Biochemist: What are we starting from?

Target, guanylate kinase from Capnocytophaga: MATIGRKGDFGYLNDNLLELQKEKDWLFITEDTSLINKYHFKKYDYYYGLVIKNTKITSAYSIYYYALYKGLKFFVENVIKNDIFILCPLEEAMIFFNDFPKQGYDPIYEIKESEVTDVWEERTPIKGFKFEEEPIVYLKKNGVWLVEH

Starting minibinder: GPKHPPEIVPNPEGGEALRFDVTDLTPEEVQDMVDWYVAKNRRMELVFEDGRWYLDVEKPHFRR

Modelled complex:
């Protein structure tokens, strides 16, 4: 299965890595009933949430996925049908290619995963949280999947 | 629609935005773009700079 992980914001509640949601305040979000009961998560319409306080700052980061196509870096918006990468160009690709197909007004490519040589995860800091730089985590490198696909 | 591909510019709130030059678009054409992006829950800003009008649209899921 040629899929990527879930992009978004993540933070640690003790040793538990959980999705974060920003409303007025930052919230941990989970469906794990043991965590909900242990930490007294509040029921919202569509999820269980736990408001965090700034004085309980934990490490957190955003996860995004990128791909190398024809030697240029693209942001991976999504993977559909398990093998079609929806690639959004970054600045270098916008300069090099000048006639992108559009999704509405957005420039994108729809590319078979076999034409993508590298796929990797990047973690970026979230303002207000501790962040330790981590190595880039490759899912595919030089045409070879490093994870189950 | 827009006459030129967008440029990628920094977003003041973090991340990047697509910058469309909309100077030569009719008000209806600009409204069509805005309506499309509003339906996609994308933040936008209309910017006047160096004698030209730009519609800056946050890139999808690139940064918060």
């Amino acid at each position: 299965m040629a899929t990527i992980g879930r992009k978004g914001d993540f933070g640690y509640l003790n040793d538990n890595l959980l999705e974060l949601q920003k409303e007025k305040d930052w919230l941990f979000i989970t469906e794990d009933t043991s965590l909900i009961n242990k930490y007294h998560f509040k029921k919202y319409d569509y999820y269980y949430g736990l408001v965090i306080k700034n004085t309980k700052i934990t490490s957190a980061y955003s996860i995004y996925y990128y791909a190398l196509y024809k030697g240029l870096k693209f942001f991976v918006e999504n993977v559909i049908k398990n093998d079609i990468f929806i690639l959004c160009p970054l600045e270098e690709a916008m300069i090099f290619f000048n006639d992108f197909p559009k999704q509405g007004y957005d420039p994108i490519y729809e590319i078979k995963e076999s034409e993508v040589t590298d796929v990797w995860e990047e973690r970026t800091p979230i303002k207000g949280f501790k962040f330790e730089e981590e190595p880039i985590v490759y899912l595919k490198k030089n045409g070879v999947w490093l994870v189950e696909h | 629609g827009p006459k030129h591909p967008p440029e990628i510019v920094p977003n003041p709130e973090g991340g990047e935005a697509l910058r469309f030059d909309v100077t030569d678009l009719t008000p209806e054409e600009v409204q069509d773009m805005v309506d499309w992006y509003v339906a996609k829950n994308r933040r936008m800003e209309l910017v006047f700079e160096d004698g030209r009008w730009y519609l800056d649209v946050e890139k999808p899921h690139f940064r918060r």

Structural biologist: All structures and binding effects here come from prediction, with no laboratory measurement behind them. The binder's P2, F20, M33, W36 and Y37 gather around target Y105, while its Y37 and R42 make polar contacts with target D106. Binder P6 and I8 lie against target M94, and binder H61 and F62 reach target F75.

Biochemist: The first mutant has W36M and F62K. W36 covers target Q103, G104 and Y105, and F62 rests on target F75 and L90. True or false: this is predicted to cost some binding.

Structural biologist: True, predicted binding drops, and no reliable pose emerges. Removing two aromatic rings may leave too little nonpolar surface at the interface.

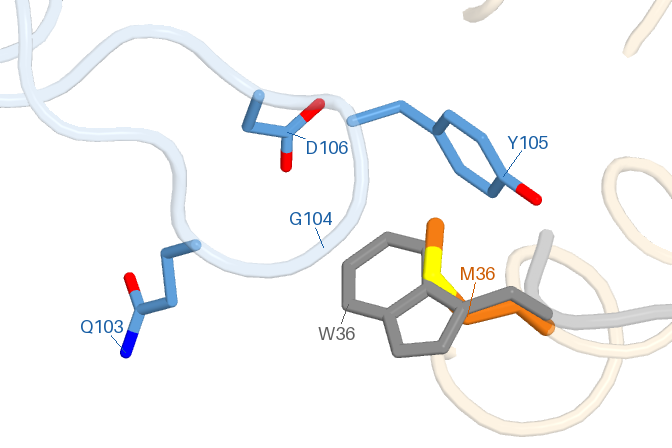
W36M beside target Q103 to D106, with the old side chain gray, the new one orange and target residues blue. Throughout, dashed lines are the polar contacts of just the one model drawn; the discussion ignores those that don't recur across predictions.

Biochemist: M33 sits against target Y105, and K59 grazes target P89 and L90. How does M33K with K59L fare against the reference, our best design so far?

Structural biologist: It fares worse in the prediction, with an uncertain pose. Lysine's charge may suit the tyrosine contact poorly, though either change could be responsible.

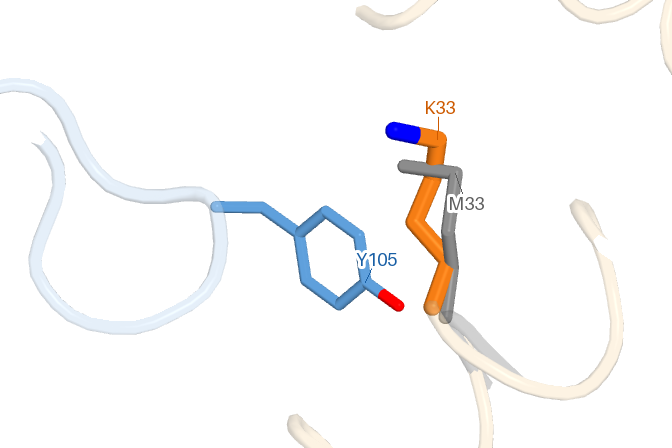
M33K near target Y105, overlaid on the reference pose.

Biochemist: D32 only brushes target Y105, whereas Y37 packs there and hydrogen-bonds to target D106. What is expected of D32N with Y37F?

Structural biologist: Probably diminished binding, by the prediction, and the binder cannot be placed with confidence. Phenylalanine lacks the hydroxyl for that hydrogen bond, a plausible cause.

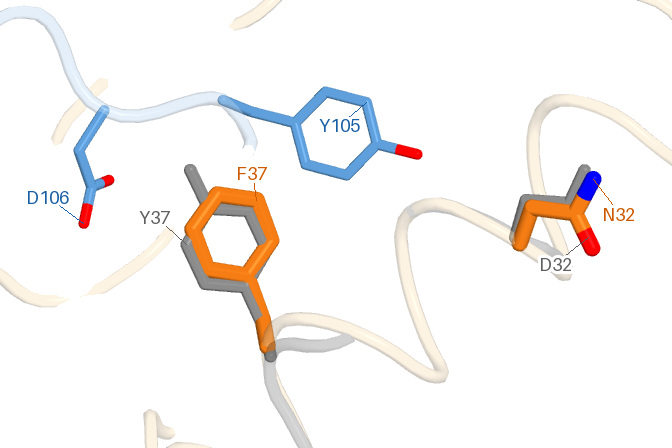
Y37F and D32N near target Y105 and D106, overlaid on the reference pose.

Biochemist: P5 skims target M94, and F20 leans on target Y105. Would P5V with F20L be expected to raise or lower binding?

Structural biologist: Lower it, most likely. The pose is unresolved, but losing an aromatic partner for Y105, or proline's stiffening of the loop, could matter.

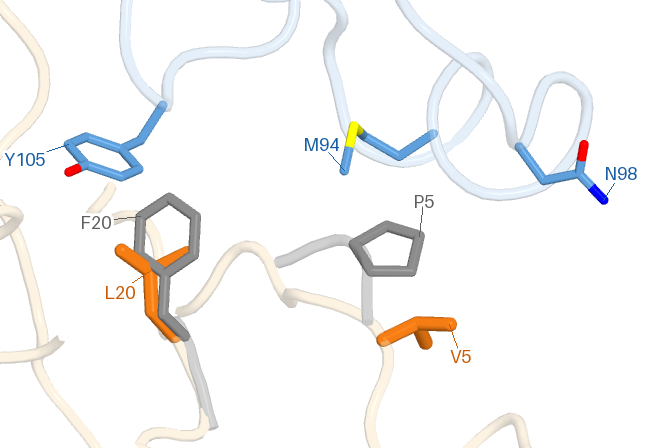
P5V and F20L with target M94, N98 and Y105, overlaid on the reference pose.

Biochemist: R42A replaces a salt-bridge partner of target D106, and F62M replaces the ring on target F75 and L90. True or false: the pair would weaken predicted binding.

Structural biologist: True, the model predicts a loss and finds no dependable pose. Alanine cannot pair with aspartate, which may explain it.

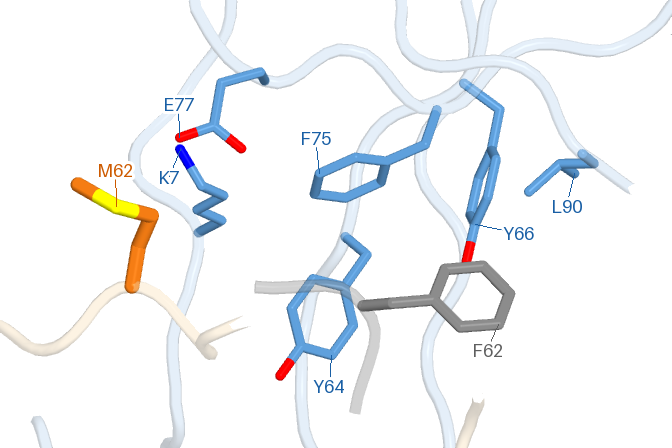
F62M near target F75 and L90, overlaid on the reference pose.

Biochemist: How about P5Y, Y37L and R63Y together? Y37 engages target Y105 and D106, while P5 grazes target M94, and R63 target Y64, T124 and P125.

Structural biologist: That mutant is predicted to fare worse, without a clear placement. Leucine also forfeits the hydrogen bond to D106, although three changes blur the cause.

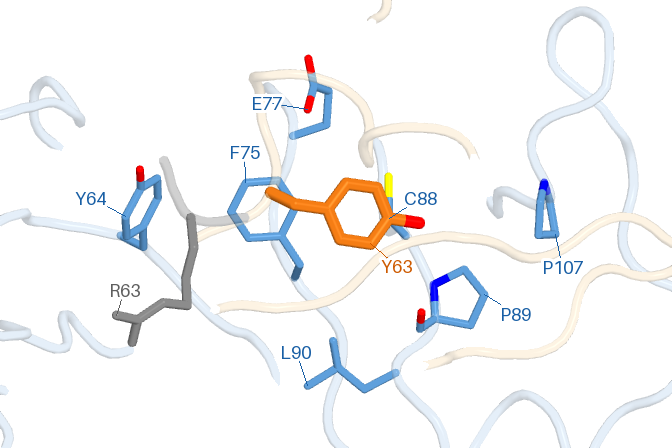
R63Y with target Y64, F75 and E77, overlaid on the reference pose.

Biochemist: What is the expected outcome of F62M with R64D? F62 contacts target F75 and L90, and R64 hardly reaches target W26.

Structural biologist: Predicted binding is about unchanged, so the reference stays. Neither new residue holds a steady contact, while binder P60 picks up target C88. The ring at 62 seems dispensable, which casts suspicion on R42A in the earlier pair.

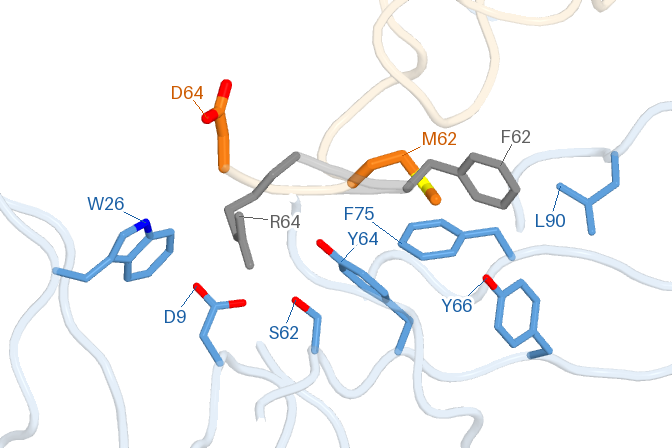
F62M and R64D with target W26, F75 and L90.

Biochemist: I8 nestles against target L90, E91 and M94, and R64 brushes target W26. Would I8K with R64K be expected to raise or lower binding?

Structural biologist: The prediction says lower, with no trustworthy pose. Despite the nearby glutamate, a charge at position 8 may sit badly against leucine and methionine.

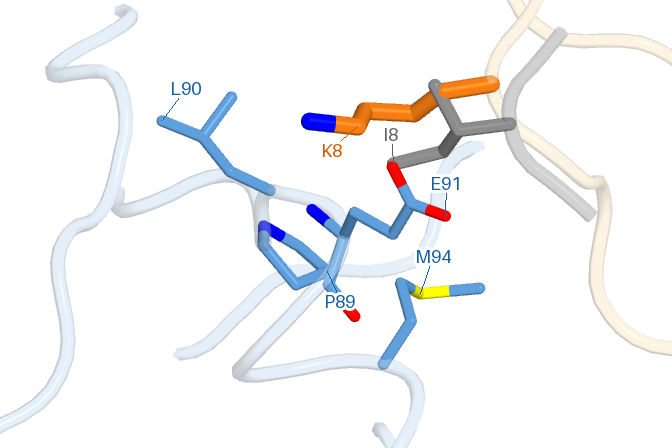
I8K beside target P89, L90, E91 and M94.

Biochemist: I8F changes that same contact, Y37D the one with target Y105 and D106, and P60F a light touch on target F75 and E77. True or false: these are expected to cost binding.

Structural biologist: True, as modelled, and the pose is again uncertain. The new aspartate could repel D106, and either phenylalanine might be too bulky.

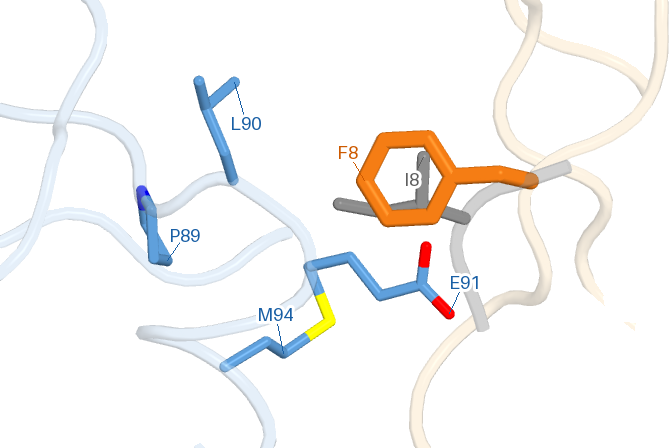
I8F beside target P89, L90, E91 and M94.

Biochemist: M33 packs against target Y105, and P60 skims target F75 and E77. How does M33L with P60G compare?

Structural biologist: It is predicted to fare worse, with no settled pose. Branched leucine may fit Y105 less well than pliable methionine, or glycine may loosen the loop.

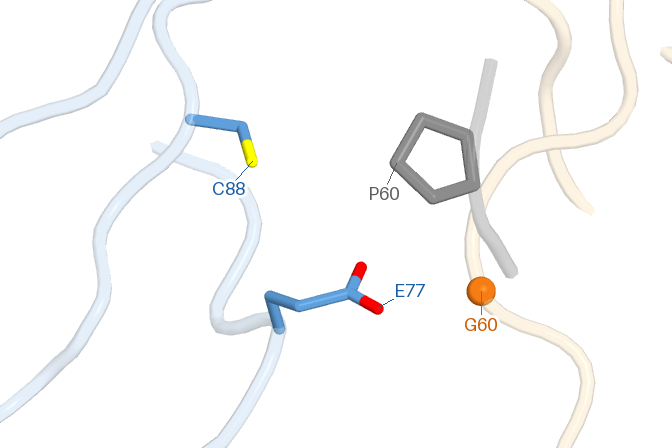
P60G near target E77 and C88.

Biochemist: K59 scarcely meets target P89 and L90, while F62 rests on target F75 and L90. What do you expect from K59Y with F62I?

Structural biologist: Much improved binding is predicted, and this becomes the reference. Y59 packs against target C88 and hydrogen-bonds to the backbone of target P89, while I62 has no lasting contact. Tyrosine plausibly anchors the loop by offering both a ring and a hydroxyl, though its effect is not isolated.

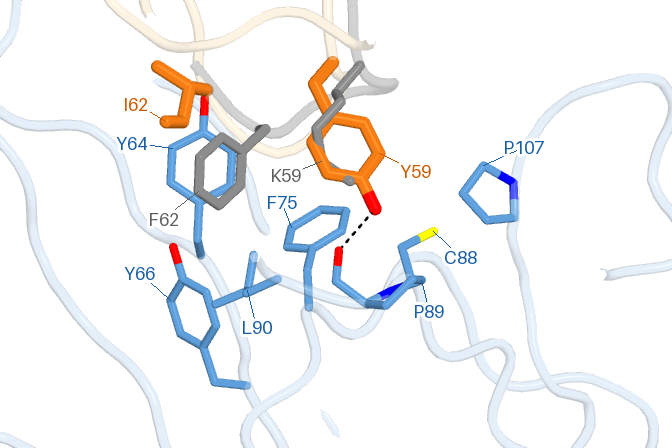
K59Y and F62I with target F75, C88, P89 and L90.

Biochemist: In this reference, L18 lies on target P107 and F20 on target Y105. Is L18A with F20L predicted to raise or lower binding?

Structural biologist: Lower it sharply, by the prediction, and no convincing pose remains. Both side chains shrink, probably leaving that target loop poorly supported.

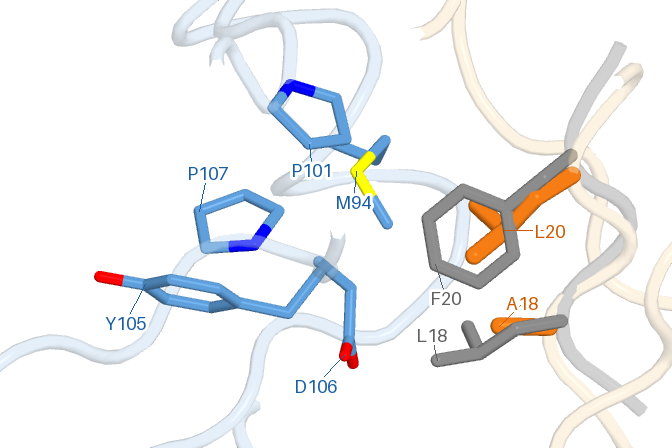
L18A and F20L with target Y105, D106 and P107.

Biochemist: Next are I8P and P60R. I8 touches target L90, E91 and M94, and P60 grazes target F75 and E77. True or false: they are predicted to cost binding.

Structural biologist: False; predicted binding rises, and both carry forward in a new reference. The pose shifts. P8 meets target M94 and P107, while R60 lies against target Y64 and F75 and hydrogen-bonds to target Y66. Binder E7 gains a salt bridge to target K102, and binder E16 a hydrogen bond to Y66. Compact proline and far-reaching arginine may each help.

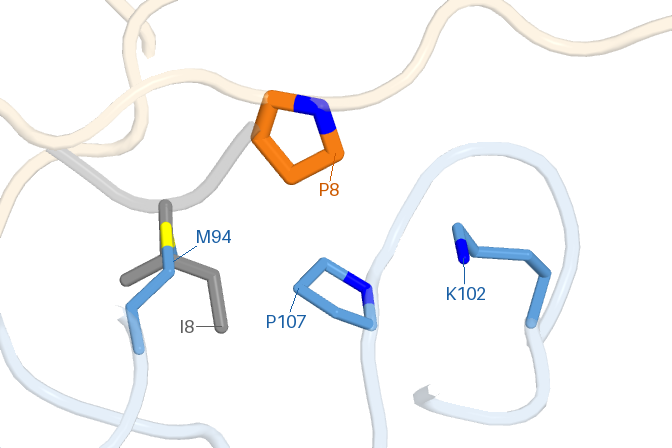
I8P with target M94, K102 and P107, the old binder overlaid on the new pose.

Biochemist: How do H4Y, W36Y and R63N fare together? H4 has no stable partner, and W36 covers target Q103 to Y105. R63 now forms a salt bridge with target E19 and hydrogen bonds with target K7 and Q21.

Structural biologist: Worse, the model says. In a shifted pose, Y4 reaches target K102, Y105 and P107, and Y36 hydrogen-bonds to the backbone of target Q103. But N63 only brushes Q21, and the salt bridges to E19 and K102 disappear, perhaps outweighing those gains.

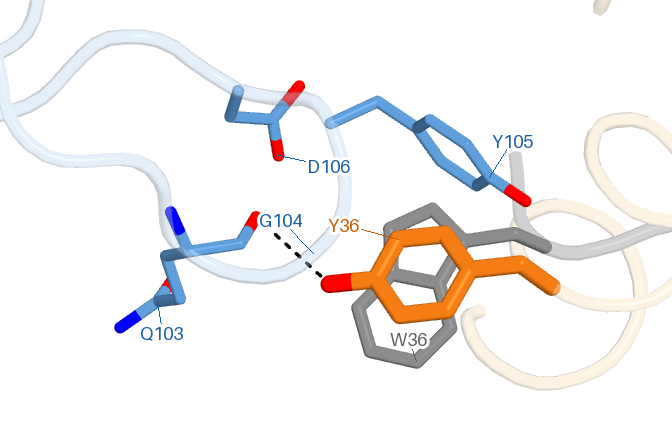
W36Y beside target Q103, G104, Y105 and D106.

Biochemist: P2 contacts target G104 and Y105. Y59 packs among target F75, C88, P89 and L90, hydrogen-bonding to the P89 backbone. What is expected of P2R with Y59M?

Structural biologist: Greatly diminished binding, as modelled. R2 finds no steady partner, and M59 moves to target M94 as the pose shifts. Binder E16 loses target Y66 and L90, and binder E7 comes close to the like-charged target D99. This fits an anchoring role for Y59, though P2R may contribute.

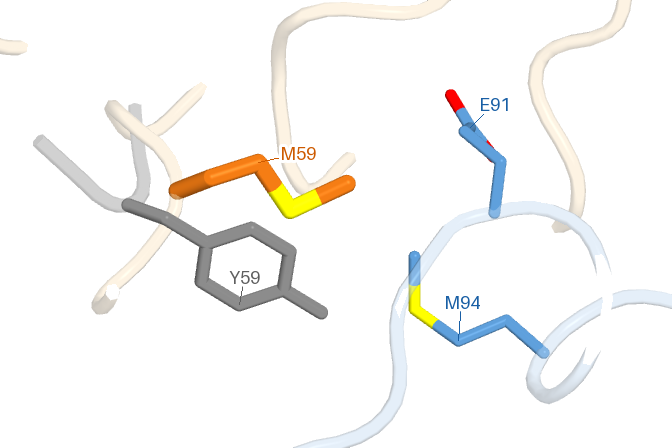
Y59M with target E91 and M94, the old binder overlaid on the new pose.

Biochemist: L18 now sits against target D106 and P107, and R64's backbone hydrogen-bonds to target Q21. Would L18A with R64E be expected to raise or lower binding?

Structural biologist: Most likely lower it a great deal. A18 only skims target M94, E64 holds no regular contact, and the binder shifts, pulling its E16 off target Y66 and L90. Both mutants containing L18A do far worse, suggesting that P107 needs a larger partner.

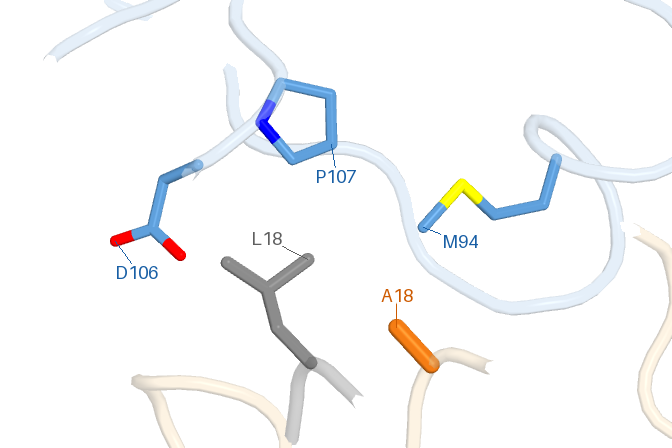
L18A with target M94, D106 and P107.

Biochemist: Consider H4Y, E7K and L18I. H4 lacks a steady contact, E7 pairs with target K102, and L18 touches target D106 and P107. True or false: predicted binding would suffer.

Structural biologist: False; the prediction improves, and all three enter the reference. K7 forms a salt bridge with target E91, I18 keeps P107, and Y4 has no consistent partner. The pose adjusts, bringing binder P8 onto target P89 and L90. The reversed charge may steady this arrangement while isoleucine preserves nonpolar bulk, but their shares are unknown.

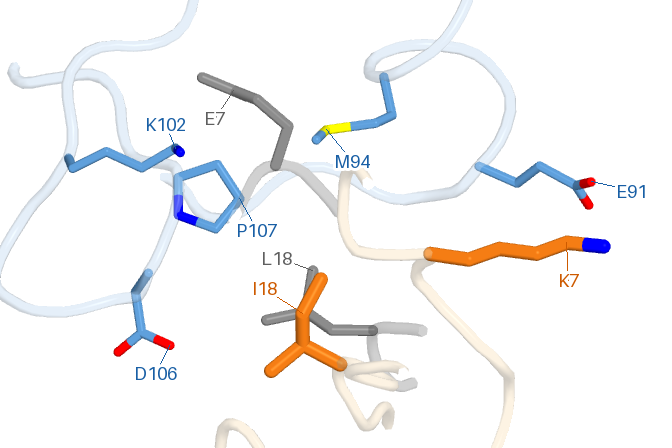
L18I and E7K with target E91, K102 and P107.

Biochemist: G1 has no regular contact, and R63 packs against target E19 in a salt bridge. How does G1M with R63N fare?

Structural biologist: Worse, according to the model. M1 reaches target Y105, but N63 hardly meets E19. Both mutants containing R63N fall behind, so that charge pair probably matters.

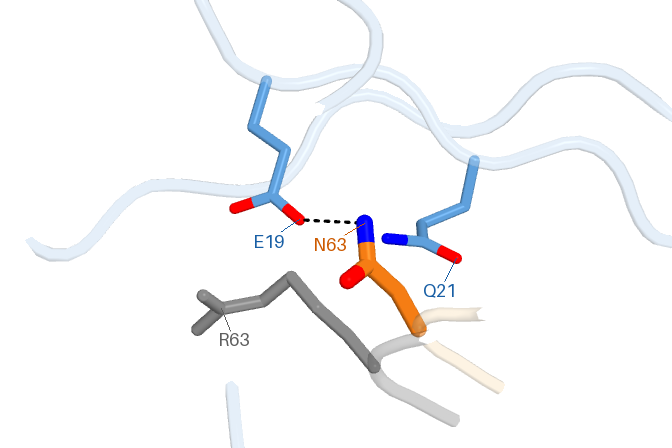
R63N near target E19 and Q21.

Biochemist: Which design is best overall?

Structural biologist: The one carrying H4Y, E7K, I8P, L18I, K59Y, P60R and F62I. It is predicted to bind far better than the start, with a confidently modelled interface.

Final sequence: GPKYPPKPVPNPEGGEAIRFDVTDLTPEEVQDMVDWYVAKNRRMELVFEDGRWYLDVEYRHIRR

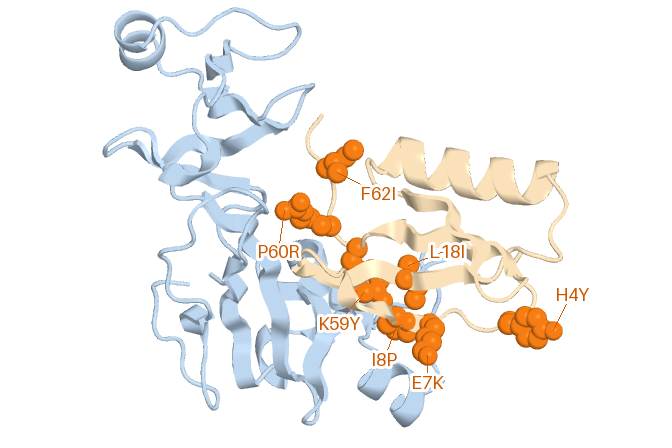
The final complex, with the target pale blue, the binder pale orange and side chains that differ from the start as orange spheres.

Biochemist: So what does this target want from a binder?

Structural biologist: The predictions favor nonpolar and aromatic cover for the target's Q103 to P107 loop, from binder F20, M33, W36 and Y37, with leucine or isoleucine at 18. Target D106 takes a hydrogen bond from Y37 and a salt bridge from R42. They also favor compact residues, binder P6 and P8, on target M94, and a tyrosine at 59 that packs against target F75 and C88 and bonds to the P89 backbone.

Around these, binder K7, R60 and R63 supply positive charges for target E91, D9 and E19, while binder E16 and H61 hydrogen-bond to target Y66 and E77. Position 62 needs no aromatic ring.

Since the changes all come in groups, individual roles remain inferences. Still, the predictions argue against shrinking 18 or 20, replacing Y37 or Y59, removing the charge at 42 or 63, and putting lysine at 8 or 33.